Interviewer: The target is a DUF3592 domain-containing protein from an Acidobacteriota bacterium: MQKSFFRRLVDKILRRNSEDEYRKWLLRYGRVVEGRVIDADDESLNTTTIYYCYHISNVRYESSQLLTPEQGLHRAKYFPGAAVSVRFDPRYPGRAVVE

The starting nanobody, numbered sequentially, is: QVQLVESGGGLVQAGGSLRLSCAASGFTFSSRNMWWYRQAPGKEREWVAAISKSGGLTWYADSVKGRFTISRDNAKNTVYLQMNSLKPEDTAVYYCNVAARGPSGYLDLYWGQGTQVTVSA

In silico complex, binder last:
Amino acid sequence: MQKSFFRRLVDKILRRNSEDEYRKWLLRYGRVVEGRVIDADDESLNTTTIYYCYHISNVRYESSQLLTPEQGLHRAKYFPGAAVSVRFDPRYPGRAVVE
Amino acid sequence: QVQLVESGGGLVQAGGSLRLSCAASGFTFSSRNMWWYRQAPGKEREWVAAISKSGGLTWYADSVKGRFTISRDNAKNTVYLQMNSLKPEDTAVYYCNVAARGPSGYLDLYWGQGTQVTVSA
């Protein structure tokens, strides 16, 4: 069963707000590790998703992130192979953001 | 298996031009962005240029803007780097690169063997 257009829009807005707050939390309280950009997709003008990896205690993690508007102004920094600072939740190390 | 083979390198005088090619196989070429990198002796590998999977968007390192042009031919599974107004500082081994999933299931970077470009003063 598909949700109505309005319900899908509301759900998207609420999920975005929660993700923004969790990003703020990770940027302030998350532990830092060096990661590396693996790939990037530009699906529309000024919209870039990066794919990256990082290692914690010899365990490899892969994640993805839509670049924030500020990060998008400097998207040349997020090319494949680039080193990036990754903030992760030590209780759930697969939950991370790129600074 | 992913394979990338660069060609077109050589010795050229400063101010000259070269066109590099990268032939790709082992993945769906038209679904992947492609990159060029270079590595000079004693230096880390540095990014040079990138092109979107459709070929509609391109990006360049500041050191090569206006001199280098990346392009692709999805029918030939090939990405190109046209290098004009070459300088001695462009001397390096040039690599193309793609992200793809290997046997382990992880998304990883794959590199060609590289092609040497030498620019004499």

Designer: All structures here are modelled, so every effect on binding is a prediction rather than a measurement.

Interviewer: What does L109Y do in the binder's CDR3?

Designer: L109 rests against the target's I38 and P80. With tyrosine, the nanobody is predicted to bind more weakly. It has no reliable placement on the target, perhaps because the ring is too bulky here.

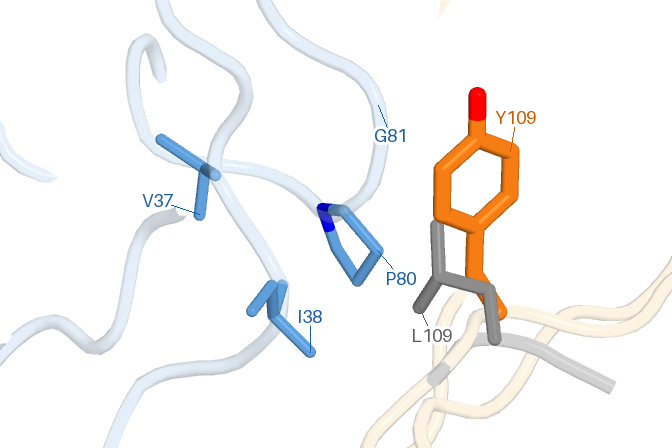
L109Y near target I38 and P80, with the old side chain gray, the new one orange and target residues blue. The close-ups each come from a single predicted structure, whose polar contacts are dashed; only those that persist from model to model count as bonds in the text.

Interviewer: And N33T in CDR1 with A99G in CDR3?

Designer: N33 hydrogen-bonds to the backbone of target A40, while A99 lies against target I38 and D39. Predicted binding is about the same. Threonine keeps the hydrogen bond, which may explain the tolerance, and glycine only grazes alanine's partners.

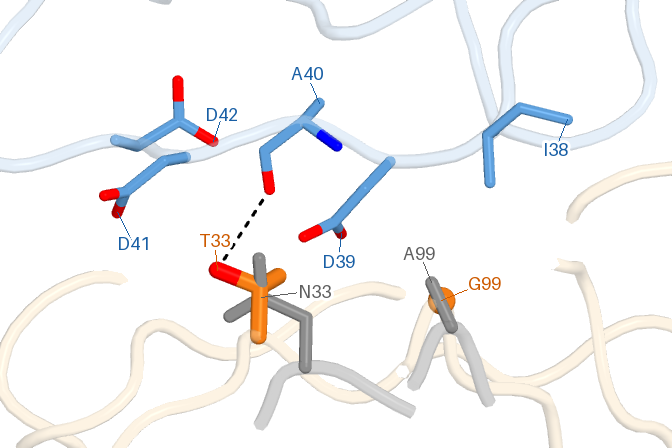
N33T and A99G with target I38, D39 and A40.

Interviewer: What about R32K in CDR1?

Designer: R32 forms a salt bridge with target D39. The variant is predicted to bind far more tightly and becomes the incumbent. Lysine keeps the bridge, while binder N33 gains a hydrogen bond to target D42 and binder L57 meets target S44. The smaller charged group may let neighboring residues settle closer.

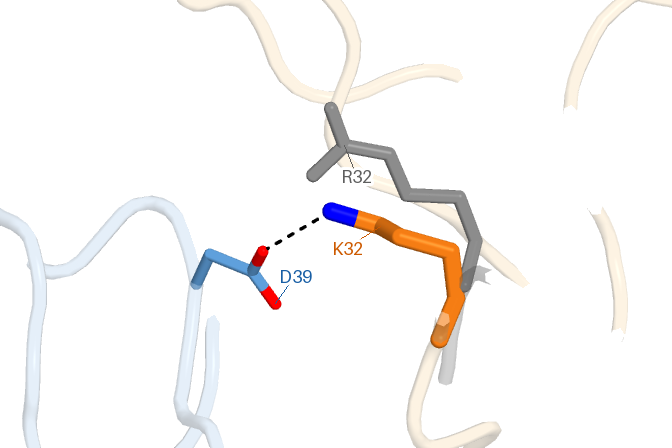
R32K with target D39.

Interviewer: How does W59N fare in CDR2?

Designer: W59 covers target D42 and R75. Predicted binding hardly changes, so the incumbent stays. Asparagine hydrogen-bonds to D42, and binder S52 and S54 to target E43. However, binder K32 and K53 lose salt bridges and N33 loses its D42 bond, so gains and losses may cancel.

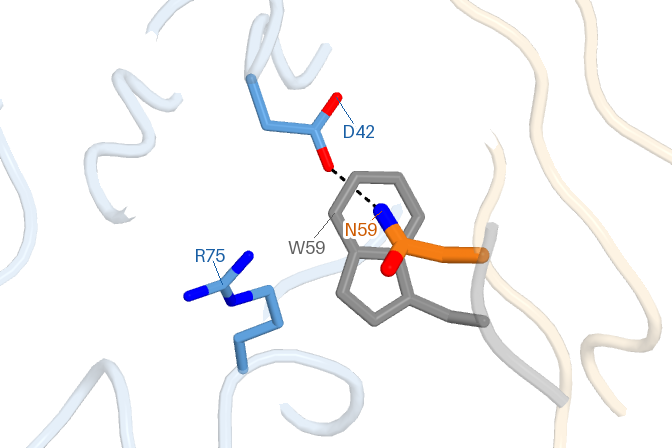
W59N with target D42 and R75.

Interviewer: What happens with N97Y in CDR3?

Designer: N97 only brushes target P80. Tyrosine is predicted to bind more tightly and is carried forward. It lies against P80 and hydrogen-bonds to the backbone of target I38, a longer reach that probably explains the gain. The loop also gives up bonds to target R60 and leans more on target E62.

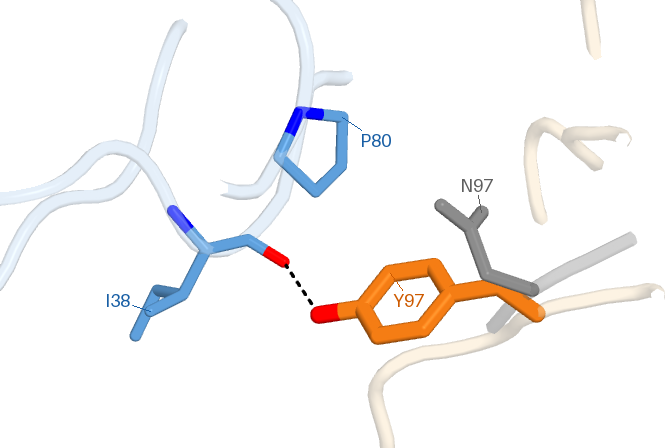
N97Y with target I38 and P80.

Interviewer: And L57M in CDR2?

Designer: L57 sits against target S44 and L45. The swap leaves predicted binding level and is not kept. Methionine holds both contacts and adds target D42, so another flexible hydrophobic side chain seems to serve equally well.

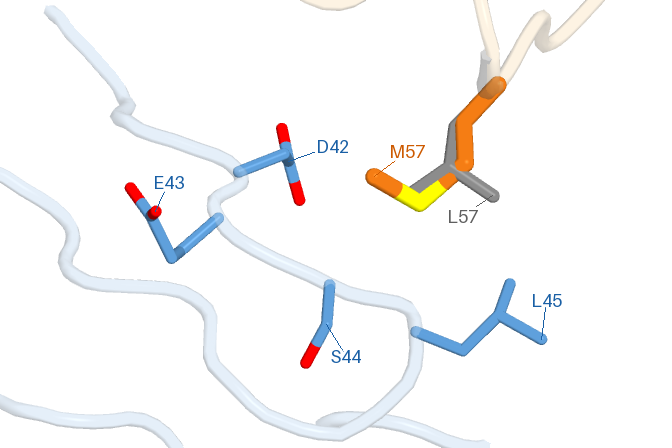
L57M with target D42, S44 and L45.

Interviewer: What does A99V do?

Designer: In the incumbent, A99 touches target D39. Valine is predicted to bind far more weakly, and the complex becomes uncertain. Since glycine was tolerated in an earlier pair, the likely problem is too little room for a branched side chain.

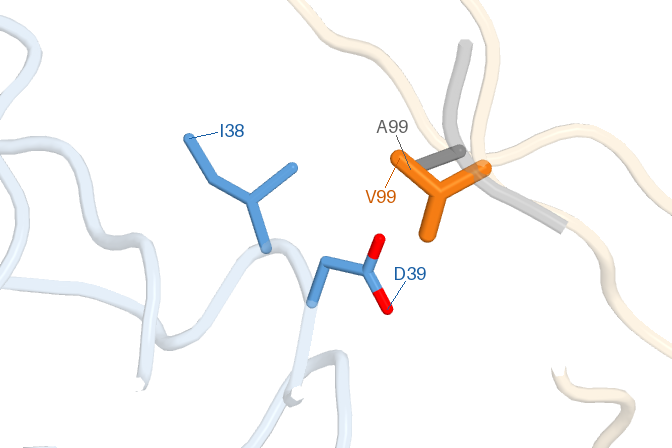
A99V with target I38 and D39.

Interviewer: How about L57D?

Designer: This replaces the leucine against target S44 and L45. The result is predicted to bind far more weakly. Aspartate finds no lasting partner, though binder W59 gains contact with target F79. Unlike methionine, it removes hydrophobic surface and brings negative charge near an acidic stretch, both plausible costs.

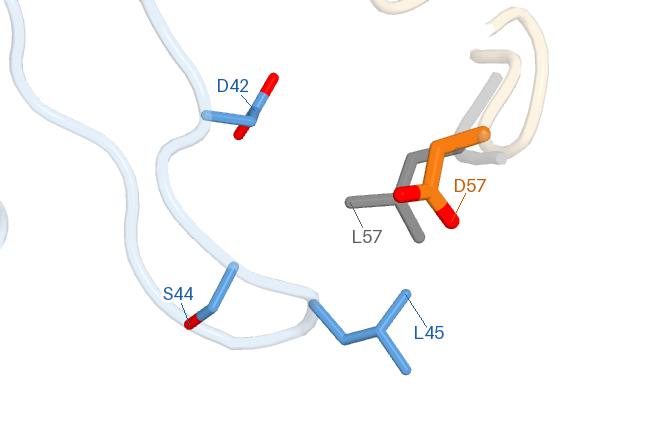
L57D with target D42, S44 and L45.

Interviewer: What if Y106S and L109R come together in CDR3?

Designer: Y106 leans on target E62, and L109 on target I38. The pair is predicted to bind far more weakly. Serine loses its hold, and binder L107 also stops resting against E62. Arginine still meets I38 but sits close to the target's positive R60. Repulsion may contribute, though this variant cannot separate the swaps.

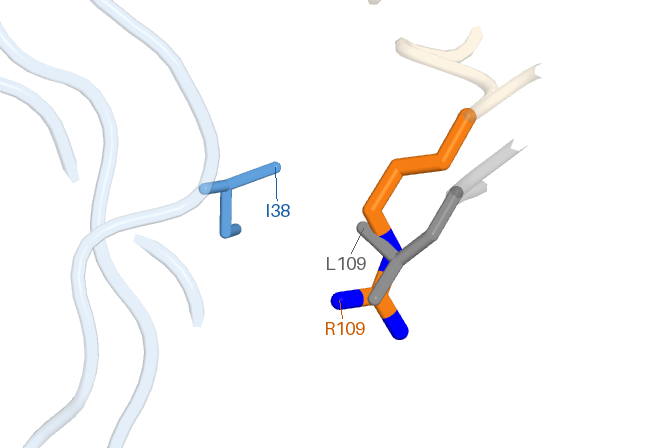
L109R with target I38.

Interviewer: And W59K with Y97A?

Designer: W59 covers target D42 and R75, while Y97 engages target P80 and the I38 backbone. Together, the swaps give a design predicted to bind more weakly. Alanine makes no stable contact. Lysine bridges to D42 but approaches the like-charged R75, and binder K32 loses its bridge to target D39. Either swap could be responsible.

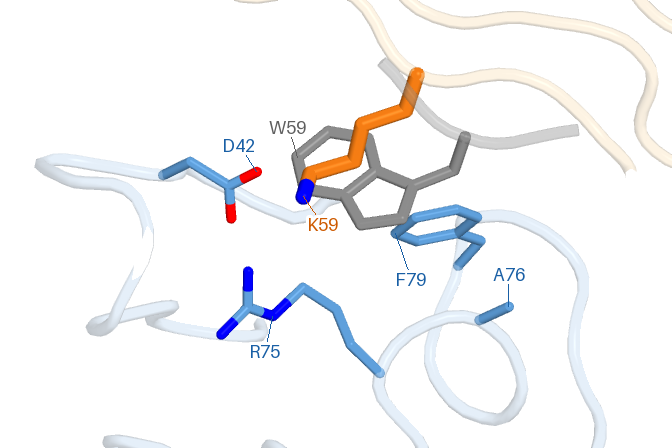
W59K with target D42, R75, A76 and F79.

Interviewer: What does W59K do alone?

Designer: The same tryptophan leaves D42 and R75, with Y97 retained. This variant is predicted to bind far more weakly than the incumbent. Lysine again bridges to D42 near R75, while the binder's K32 bridge and N33 bond to D42 disappear. Neutral asparagine lost those too without penalty, which points to the positive charge. The contacts don't explain why adding Y97A softened the loss.

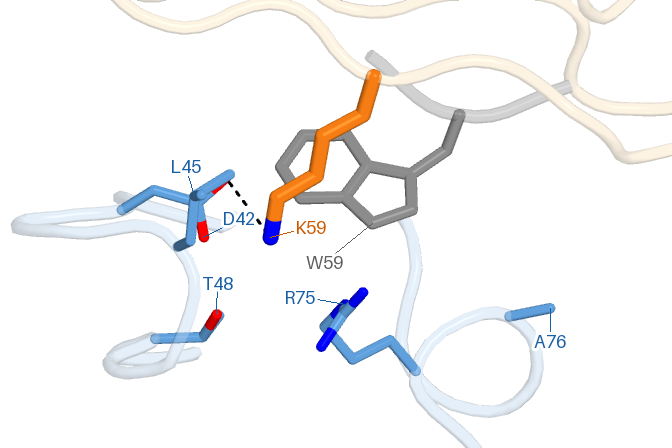
W59K with target D42, L45, R75 and A76.

Interviewer: How do A100L and L109Q fare in CDR3?

Designer: A100 has no consistent target partner, and L109 touches target I38. The pair is predicted to bind more tightly, making it the new incumbent. L100 still lacks a partner, Q109 keeps the I38 contact, and binder W35 gains a hydrogen bond to target D39. The effect may be indirect, and neither swap can take the credit alone.

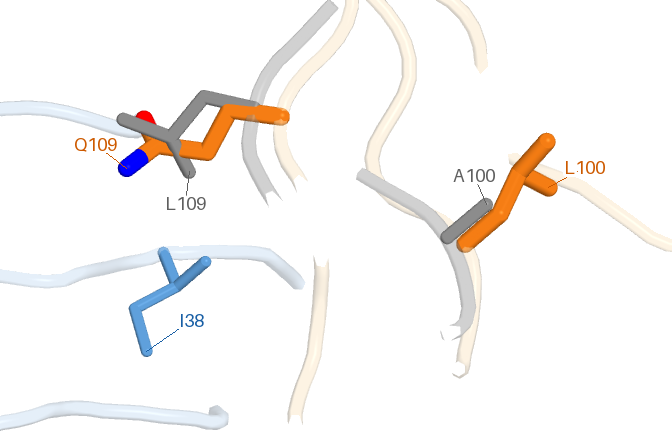
L109Q and A100L with target I38.

Interviewer: What about Y106S by itself?

Designer: Y106 still leans on target E62. Predicted binding is essentially unchanged, and the incumbent stands. Serine only skims E62, so the ring appears dispensable. That casts suspicion on L109R in the earlier pair, although the background has since changed.

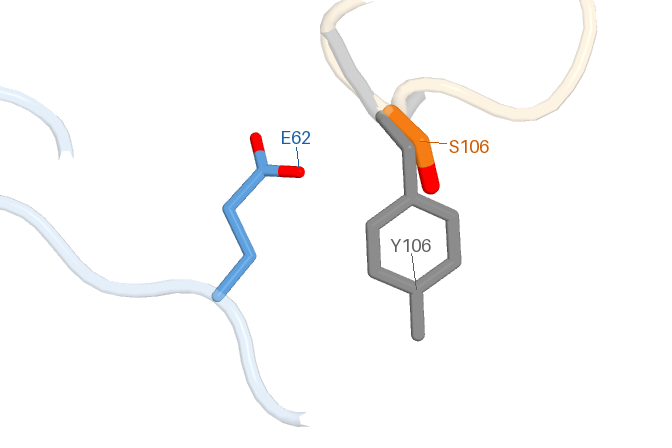
Y106S with target E62.

Interviewer: And W59L?

Designer: W59 now spans target D42, R75 and A76. Leucine makes no real difference to predicted binding and is not adopted. It keeps R75 and A76, while binder S52 and L57 pick up D42, perhaps offsetting small losses nearby. Both uncharged replacements at this position have been tolerated.

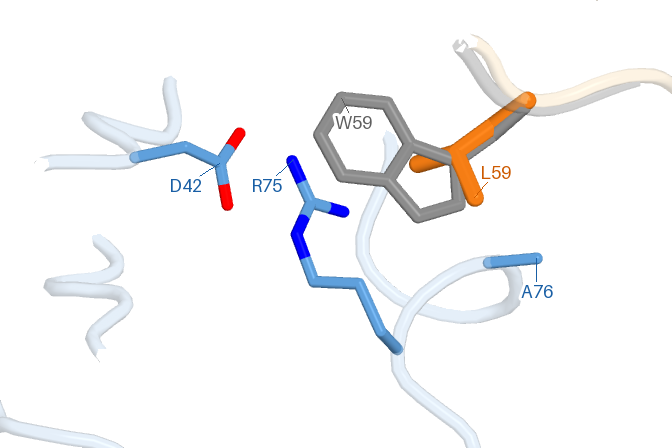
W59L with target D42, R75 and A76.

Interviewer: What comes of K32R with Y97N?

Designer: K32 bridges to target D39, and Y97 holds target P80 and the I38 backbone. With both starting residues restored, the design is predicted to bind more weakly. Arginine and asparagine scarcely reach D39 and P80, respectively, and binder W35 loses its D39 bond. New contacts with target R60 and the I38 backbone apparently fail to compensate, in line with the earlier single swaps.

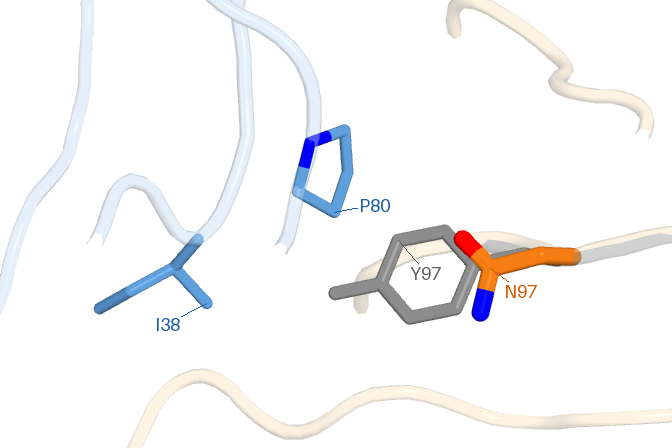
Y97N with target I38 and P80.

Interviewer: How about N33K with L107Y in CDR3?

Designer: N33 hydrogen-bonds to target D42 and the A40 backbone. L107 nestles against target I38 and Y51, with a backbone hydrogen bond to target E62. The variant is predicted to bind more weakly. Tyrosine preserves leucine's contacts, and lysine bridges to D42 but gives up the A40 bond. Binder K53 also loses its bridge to target E43. The larger side chains may displace their neighbors, though neither is isolated.

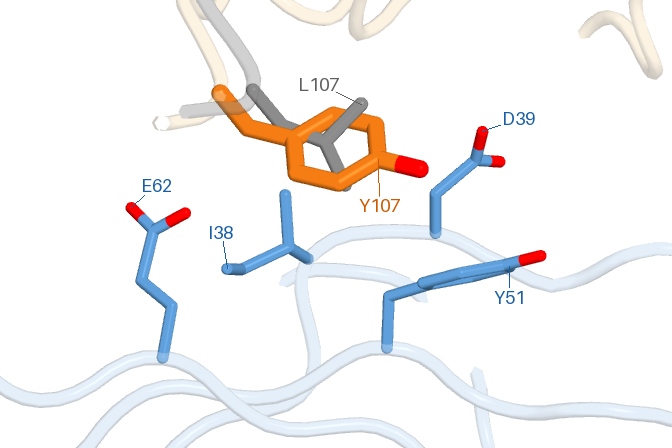
L107Y with target I38, D39, Y51 and E62.

Interviewer: And N33H with R101G in CDR3?

Designer: N33 has those bonds to A40 and D42, and R101 forms a salt bridge with target E62. This combination is predicted to bind far more weakly. No dependable binding arrangement emerges. Glycine removes the bridge and histidine may crowd its site, but their shares are unknown.

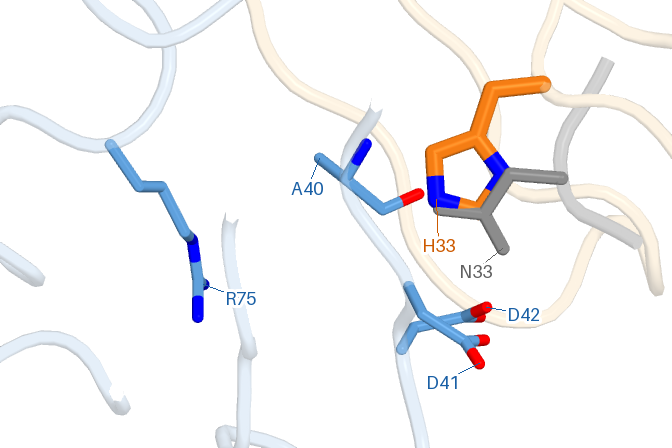
N33H with target A40, D41 and D42.

Interviewer: What does S31T do in CDR1?

Designer: S31 makes only glancing contact with target D41. Predicted binding holds steady, so serine stays. Threonine is just as marginal, suggesting this position contributes little.

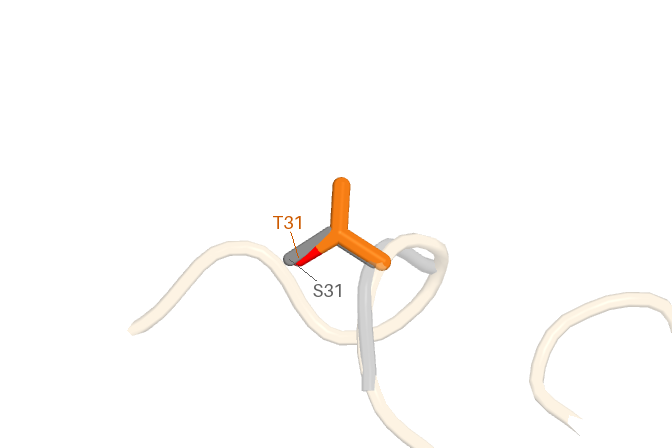
S31T, with no target residue close enough to be drawn.

Interviewer: Which design comes out best overall?

Designer: The one carrying R32K, N97Y, A100L and L109Q. It has a confidently modelled interface and is predicted to bind far more tightly than the start: QVQLVESGGGLVQAGGSLRLSCAASGFTFSSKNMWWYRQAPGKEREWVAAISKSGGLTWYADSVKGRFTISRDNAKNTVYLQMNSLKPEDTAVYYCYVALRGPSGYLDQYWGQGTQVTVSA

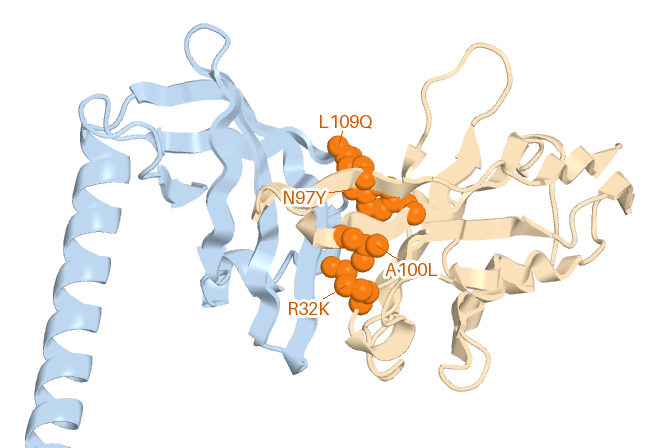
The final complex, with the target pale blue, the binder pale orange and side chains that differ from the start as orange spheres.

Interviewer: What does this target want from a binder?

Designer: The predictions favor well-placed positive and polar groups facing its acidic residues. Binder K32 pairs with target D39, K53 with D41 and E43, and R101 with E62, while N33 hydrogen-bonds to D42 and the A40 backbone. At binder position 32, lysine is clearly preferred to arginine.

They also favor aromatic cover for target F79 and P80, supplied by binder W35, Y37, W47 and Y97, though only Y97 was varied. Binder L107 and Q109 flank target I38. On the binder, position 57 suits a hydrophobic side chain, 59 an uncharged one and 99 a small one, while 31 and 106 appear more forgiving.

The swaps to avoid are aspartate at 57, lysine at 59, valine at 99 and tyrosine, or probably arginine, at 109. A new salt bridge is not enough to improve predicted binding, especially when it brings a positive charge close to the target's R75.